The starting design is a 124-residue nanobody (VHH) set against a bacterial HTH merR-type domain-containing protein, possibly just one domain of it.

Target: MRTYSISEAARLLGVDRRTLHRWIRNKLVPEPAVQVISGVRLRFWSEADLAKLRRHKAARYWGKGKRTKTKGQRDD

Starting nanobody: QVQLQESGGGLVQAGGSLRLSCAASGRLSSDSVMGWFRQAPGKEREFVAAIELIDGLTYDADSVKGRFAISRDNAKNTVYLQMNSLKPEDTAVYYCAAGEDIVTMVTNGKVDYWGQGTQVTVSS

Modelled complex:
């Protein structure tokens, strides 16, 4: 099953990594699963999780009161 | 095209501290990862710590957690490894490394640029 690091997710979504960490801390998106690899705690999202991240990003723009669907991405 | 130069290694007594520096010459992508590996005699090179250049997020191996801290100088392409509470088993050649992604760096040792290494020796 394909999994995505926080770095890969940030790149794919066009979202700052610190923004993704804020979303995790504030429980706005699923917690990425932890794997300890070579004694290092690394965090991964599944494909389904990535879809939820995309929906959260889209809802964030919509929830700011904008009437138009903005296709441009902004770093949060 | 990127060169990494380590400094700060040396001989220190157990319980002591050292600070390693790594200066990068040339251009690294803003989403690059810089970090440190080490290799003790007769052992494989192992991950120690790394920092994401875009946002400063750090990672460290459990073997050094709480004793070593990686940091960066935002004004310079320089990362530091502060090494406290040193133990004889920390004795190794320490290599600066730069790569594209923390996961592949940790899991596969995928590194685009290596430094030449600096010796750290911790005497009992």
């Amino acid at each position: 099953m394909r999994t995505y690091s926080i770095s890969e997710a940030a790149r794919l979504l066009g979202v700052d990594r610190r923004t993704l960490h804020r979303w995790i801390r504030n429980k706005l998106v699923p917690e990425p699963a932890v794997q300890v690899i070579s004694g290092v705690r690394l965090r991964f999202w599944s494909e389904a999780d990535l879809a939820k991240l995309r929906r959260h990003k889209a809802a964030r723009y919509w929830g700011k009161g904008k009437r138009t669907k903005t296709k441009g991405q902004r770093d949060d | 095209q990127v060169q990494l130069q380590e400094s700060g290694g040396g001989l220190v007594q157990a319980g002591g501290s050292l600070r390693l520096s790594c200066a990068a010459s040339g251009r690294l992508s803003s989403d690059s990862v810089m970090g440190w590996f080490r290799q003790a005699p007769g052992k494989e090179r192992e991950f120690v710590a790394a920092i994401e250049l875009i946002d400063g997020l750090t990672y460290d191996a459990d073997s050094v957690k709480g004793r070593f801290a990686i940091s960066r100088d935002n004004a310079k392409n320089t990362v530091y490894l502060q090494m406290n509470s040193l133990k004889p088993e920390d004795t190794a050649v320490y290599y600066c490394a730069a790569g594209e992604d923390i996961v592949t760096m940790v899991t596969n040792g995928k590194v685009d640029y290596w430094g030449q290494g600096t010796q750290v020796t911790v005497s009992s």

Numbering runs sequentially along each chain, with no antibody scheme. All structures and binding changes here are computed, and none has been checked by measurement.

In CDR2, the binder's E52, I54 and D55 gather around target R17, which sits in a helix. Both acids form salt bridges with it, and E52 also hydrogen bonds to target S7. The binder's Y59 and, in CDR3, V103, V106 and T107 cover target S5 and a greasy strand surface of I37, V40, L42 and F44. From the framework, F47 rests on target V40, and D62 makes a backbone hydrogen bond with target G39.

The first variant is I102V in CDR3, where the isoleucine only grazes target L42. The binder's predicted hold is about unchanged. The valine packs against L42, but the pose shifts: binder D31 takes over the salt bridging to target R17 from E52 and D55. Gains and losses seem to cancel, so the starting design stays.

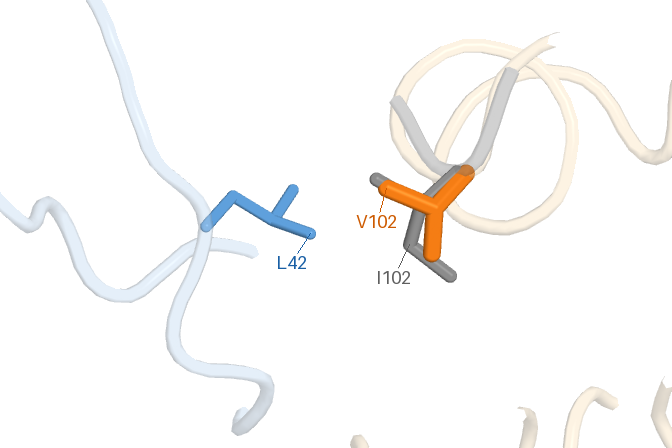
I102V beside target L42, with the old side chain gray, the new one orange and the target's residues blue. Throughout, dashed lines are the polar contacts of just the one model drawn; some don't hold up in repeat predictions, and the text doesn't count them.

E52K reverses the charge of the CDR2 glutamate that contacts target S7 and R17. Predicted binding is greatly weakened, and no reliable pose emerges. A lysine facing an arginine probably turns attraction into repulsion.

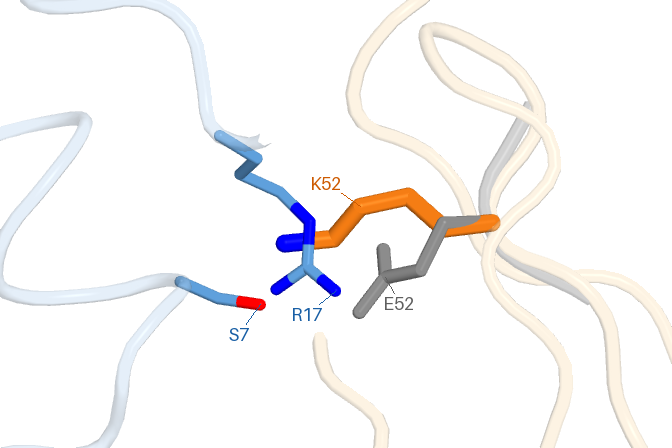
E52K with target S7 and R17.

E52Q gives that same partner of S7 and R17 a neutral side chain of similar shape. Modelled binding is essentially unaffected. The glutamine lies against target H21, while binder D101 picks up a hydrogen bond to target S7. The negative charge looks dispensable in this background, but the glutamate is kept.

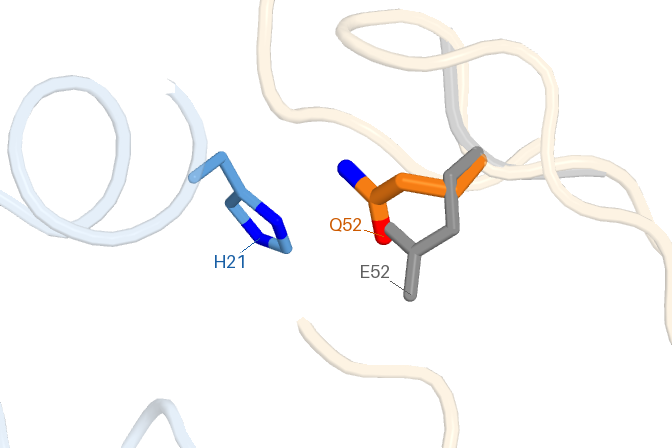
E52Q with target H21.

I54E puts an acid in place of the CDR2 isoleucine lying against target R17. Predicted strength comes out level with the best design so far. The glutamate turns to target R18, making a salt bridge and a hydrogen bond from its own backbone. An exposed ion pair may barely repay the water it displaces, and the mutation is not adopted.

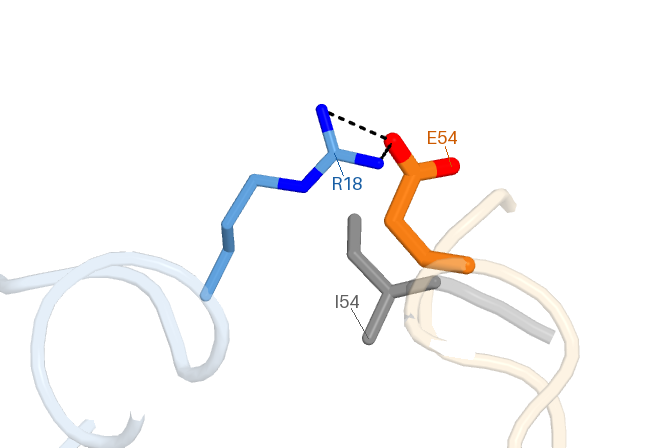
I54E with target R18.

One variant combines D55G, Y59H and V106I. The original residues, in that order, form a salt bridge with target R17, lean on L42, and nestle among I37, V40 and L42. The computed verdict is detrimental. Without a dependable pose, I can't separate the lost charge from the altered packing.

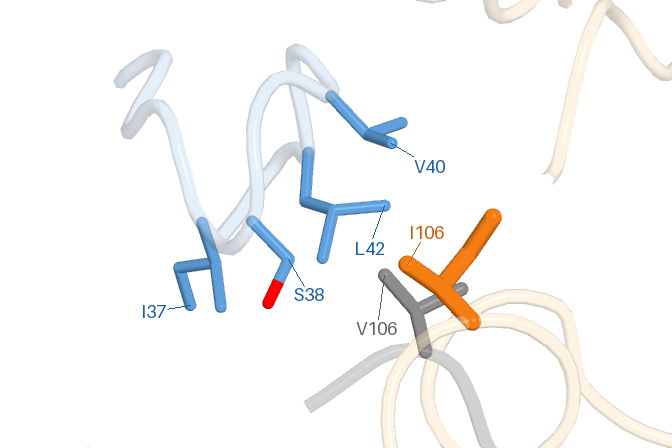
V106I with target I37, S38, V40 and L42.

D101F replaces a CDR3 aspartate that only brushes target S5, S7 and E8. The predicted hold loosens sharply, and no trustworthy pose is found. A large greasy ring probably fits badly in this polar corner, however lightly the aspartate touches it.

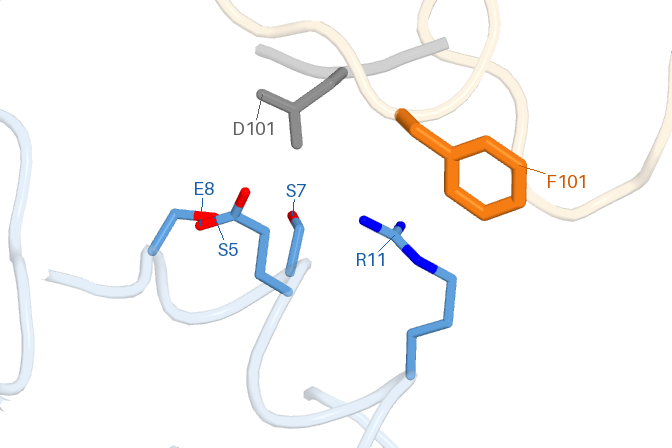
D101F with target S5, S7, E8 and R11.

I54L, L57I and G109A come together. In CDR2, I54 lies on target R17 and L57 skims R17 and H21, while G109 in CDR3 has no lasting contact. Predicted binding is about unchanged. L54 rests on target R18, I57 just reaches target R43, and A109 stays clear. These mild swaps seem to trade similar contacts, and the starting design remains the best so far.

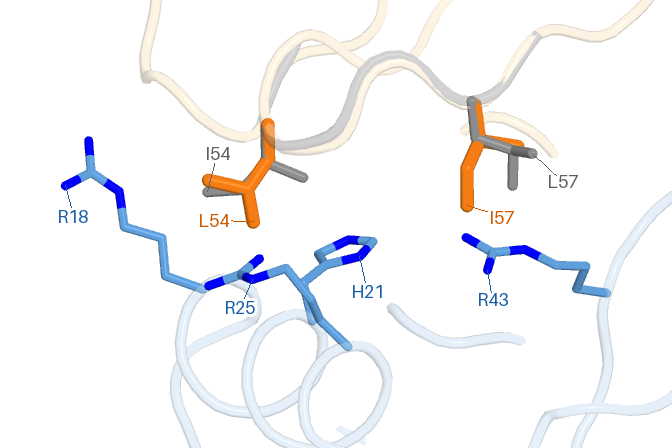
I54L and L57I with target R18, H21, R25 and R43.

S32P changes a CDR1 serine with no stable contact to the target. Modelled binding improves, making this the best design so far. The proline hardly touches target R17, but its neighbor D31 now packs against that arginine, forms a salt bridge with it and hydrogen bonds to it from the backbone. Proline restricts the backbone, so it may hold the loop in a shape that presents D31 well.

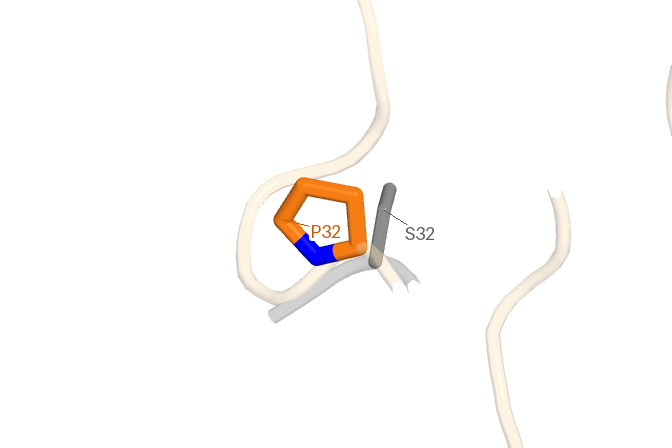
S32P, with no target residue near enough to be drawn.

On that background come D31G, P32G and D101N. D31 grips target R17, P32 grazes it, and D101 now lies against target S7 with a salt bridge to R11. Predicted strength is lower than for the best design so far. The pose shifts, the glycines make little or no contact, and N101 hydrogen bonds to target E8 and the backbone of T3. Binder E52 loses its salt bridge to R17, and D62 its bond to target G39. A floppier loop and the missing charges could both contribute, and the variant is dropped.

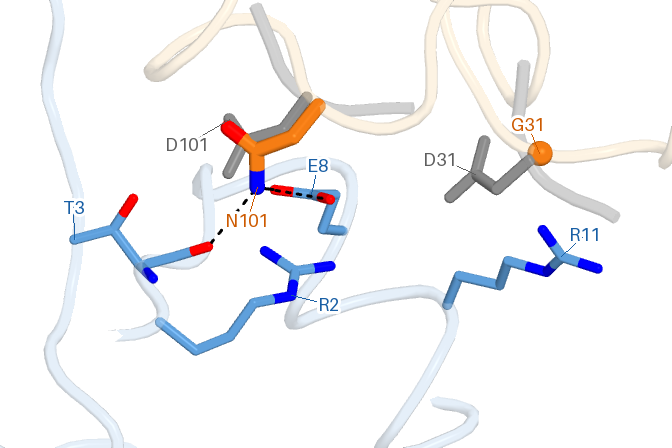
D101N and D31G with target R2, T3, E8 and R11.

V33I enlarges a CDR1 valine that barely reaches target R17. The computed verdict is beneficial, and it joins S32P in the best design so far. The isoleucine packs against R17, probably because the extra carbon reaches the arginine's nonpolar stem. The gain comes even though binder L57 eases off target H21, and Y59 off target L42.

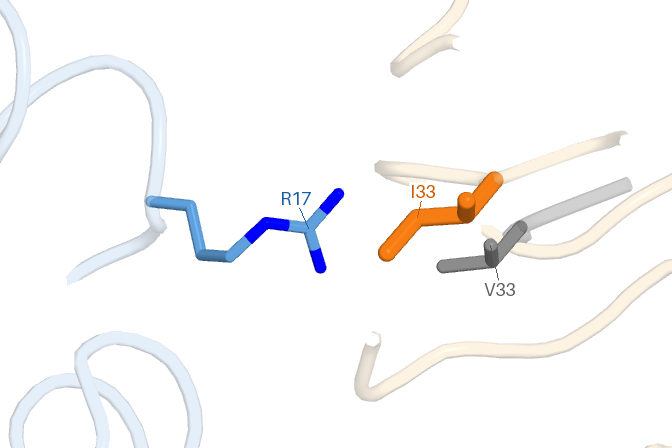
V33I with target R17.

L57T, E100D and I102V are tried together. L57 lightly touches target H21 and R43, the backbone of E100 in CDR3 hydrogen bonds to target S7 and R17, and I102 now sits against target L42. The predicted hold loosens. T57 only skims H21 and V102 still meets L42, while D100 keeps the bond to R17 but not to S7. That loss may matter, though this variant can't pin the cost on any one mutation.

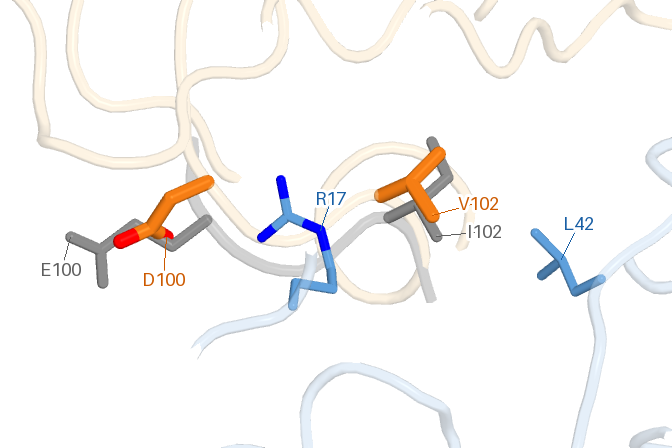
E100D and I102V with target R17 and L42.

L57T by itself replaces the leucine that skims target H21 and R43. Predicted binding is greatly weakened. The threonine finds no lasting partner, and binder V103 leaves target L42 as Y59 returns to it. In this setting the smaller side chain seems to offer nothing in exchange, although the contacts don't explain so large a drop.

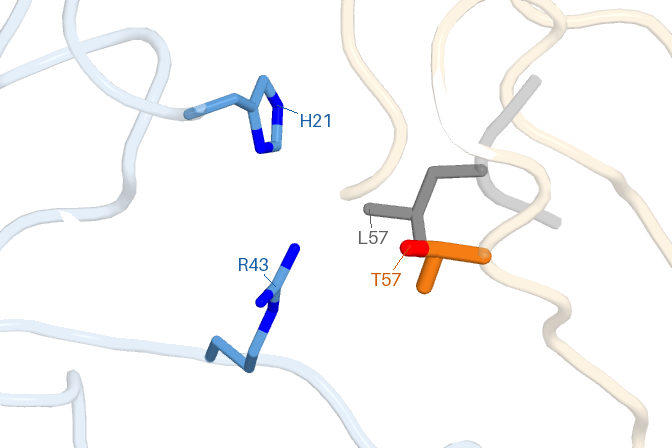
L57T with target H21 and R43.

Another variant carries E52D, V103I and T107D. Here E52 has a salt bridge to target R17 and a hydrogen bond to H21, V103 covers target S5, L42 and F44, and T107 grazes target I37. Modelled binding suffers badly, leaving no credible pose. Shorter reach at 52, crowding at 103 and a charge beside a greasy residue at 107 are all possible causes.

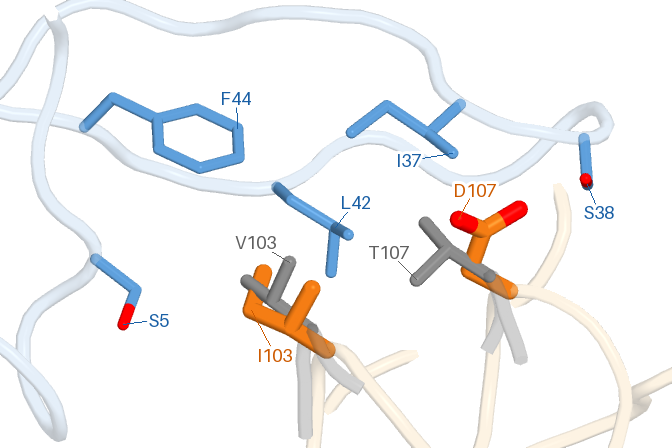
V103I and T107D with target S5, I37, S38, L42 and F44.

E52N swaps the glutamate linking target R17 and H21 for a shorter, neutral side chain. Predicted strength is far below the best design so far. The asparagine touches R17 without the salt bridge or the bond to H21. Binder D55 and Y59 engage R17, but the backbone bonds from D31 and E100 and the packing from I33 are lost. Since glutamine was tolerated, albeit in the starting design, I suspect length matters here at least as much as the negative charge.

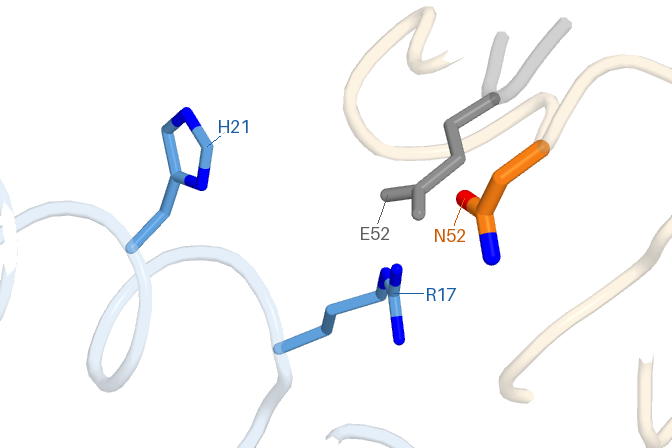
E52N with target R17 and H21.

D101N alone neutralizes the aspartate that lies against target S7 and pairs with R11. The computed verdict is strongly detrimental. The asparagine merely brushes target E8, binder E100 loses its backbone bond to target R17, and V103 comes off target L42. Taken with D101F, this suggests that the small acid helps seat CDR3.

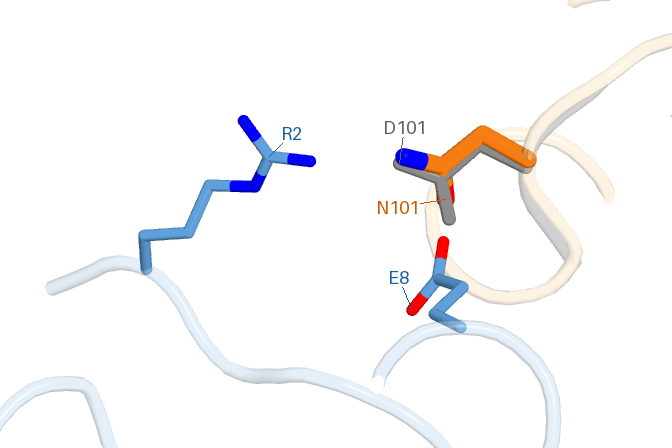
D101N with target R2 and E8.

D55S, L57T and I102V form another combination. D55 now rests on target R18 and H21, L57 skims target H21 and R43, and I102 contacts target L42. The predicted hold tightens, and all three mutations are carried forward. S55 stays against R18 and V102 against L42, while T57 packs against H21 and hydrogen bonds to it. Binder E52 also settles against target R17. T57 made no such bond in either variant that kept D55, so the smaller serine may give it access to the histidine. D55S is never tested alone, though, so the credit belongs to the set.

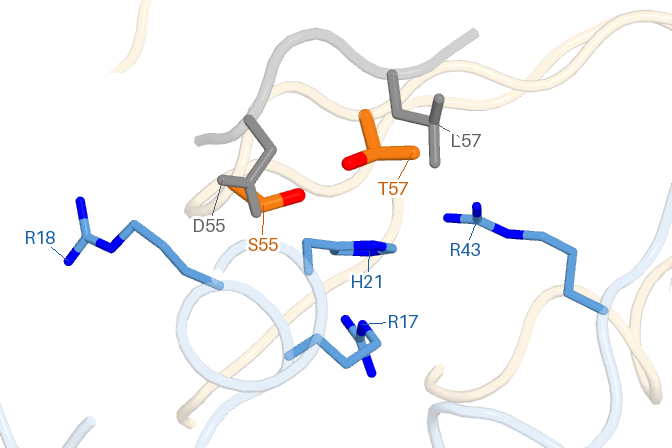
D55S and L57T with target R17, R18, H21 and R43.

I33P, I54D and S55N alter a CDR1 residue lying against target R17 and two CDR2 residues lying against target R18. Predicted binding is greatly weakened. D54 forms a salt bridge with R17 and N55 touches target R18 and H21, but P33 scarcely reaches R17, and binder D31 loses its packing and salt bridge there. The new ion pair apparently can't make up for a disturbed CDR1, though no single mutation is isolated.

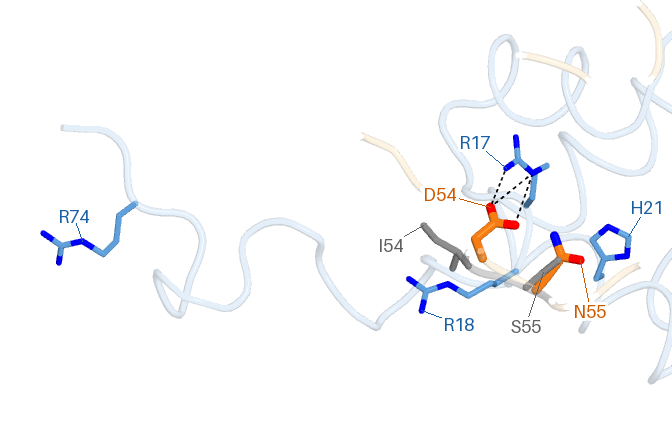
S55N and I54D with target R17, R18, H21 and R74.

The best design overall carries S32P, V33I, D55S, L57T and I102V. It is predicted to bind far better than the start, and its interface is modelled with confidence.

Final nanobody: QVQLQESGGGLVQAGGSLRLSCAASGRLSSDPIMGWFRQAPGKEREFVAAIELISGTTYDADSVKGRFAISRDNAKNTVYLQMNSLKPEDTAVYYCAAGEDVVTMVTNGKVDYWGQGTQVTVSS

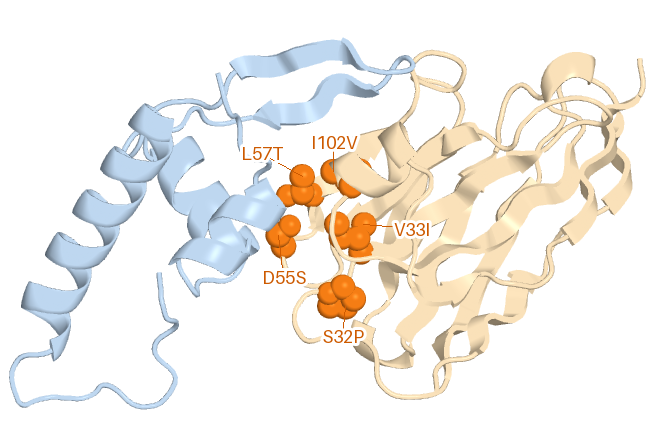
The final complex, with the target pale blue, the binder pale orange and the side chains that differ from the start as orange spheres.

The predictions favor a binder that surrounds target R17, with an acid at binder position 31, a proline at 32 that probably steadies it, an isoleucine at 33 for packing, and backbone hydrogen bonding from 100. Position 52 appears to need a long polar side chain, with glutamate reaching both target R17 and H21. Position 54, by target R18, is more forgiving. Threonine at 57 is favored for bonding to H21, but only as part of the set with S55 and V102.

On the target's strands, the predictions favor keeping the binder's nonpolar cover: V102, V103 and V106 over L42, F44 and V40, with F47 on V40 and T107 on I37. The backbone bond from binder D62 to target G39 stays too. Aspartate is preferred at binder position 101, next to target S5 and S7, even though it ends up close to the like-charged E8.

The changes to avoid, going by the predictions, are a positive or shortened side chain at 52, a bulky or neutral replacement at 101, and L57T on its own. Adding a salt bridge is not enough either, as neither variant with an acid at 54 improves predicted binding.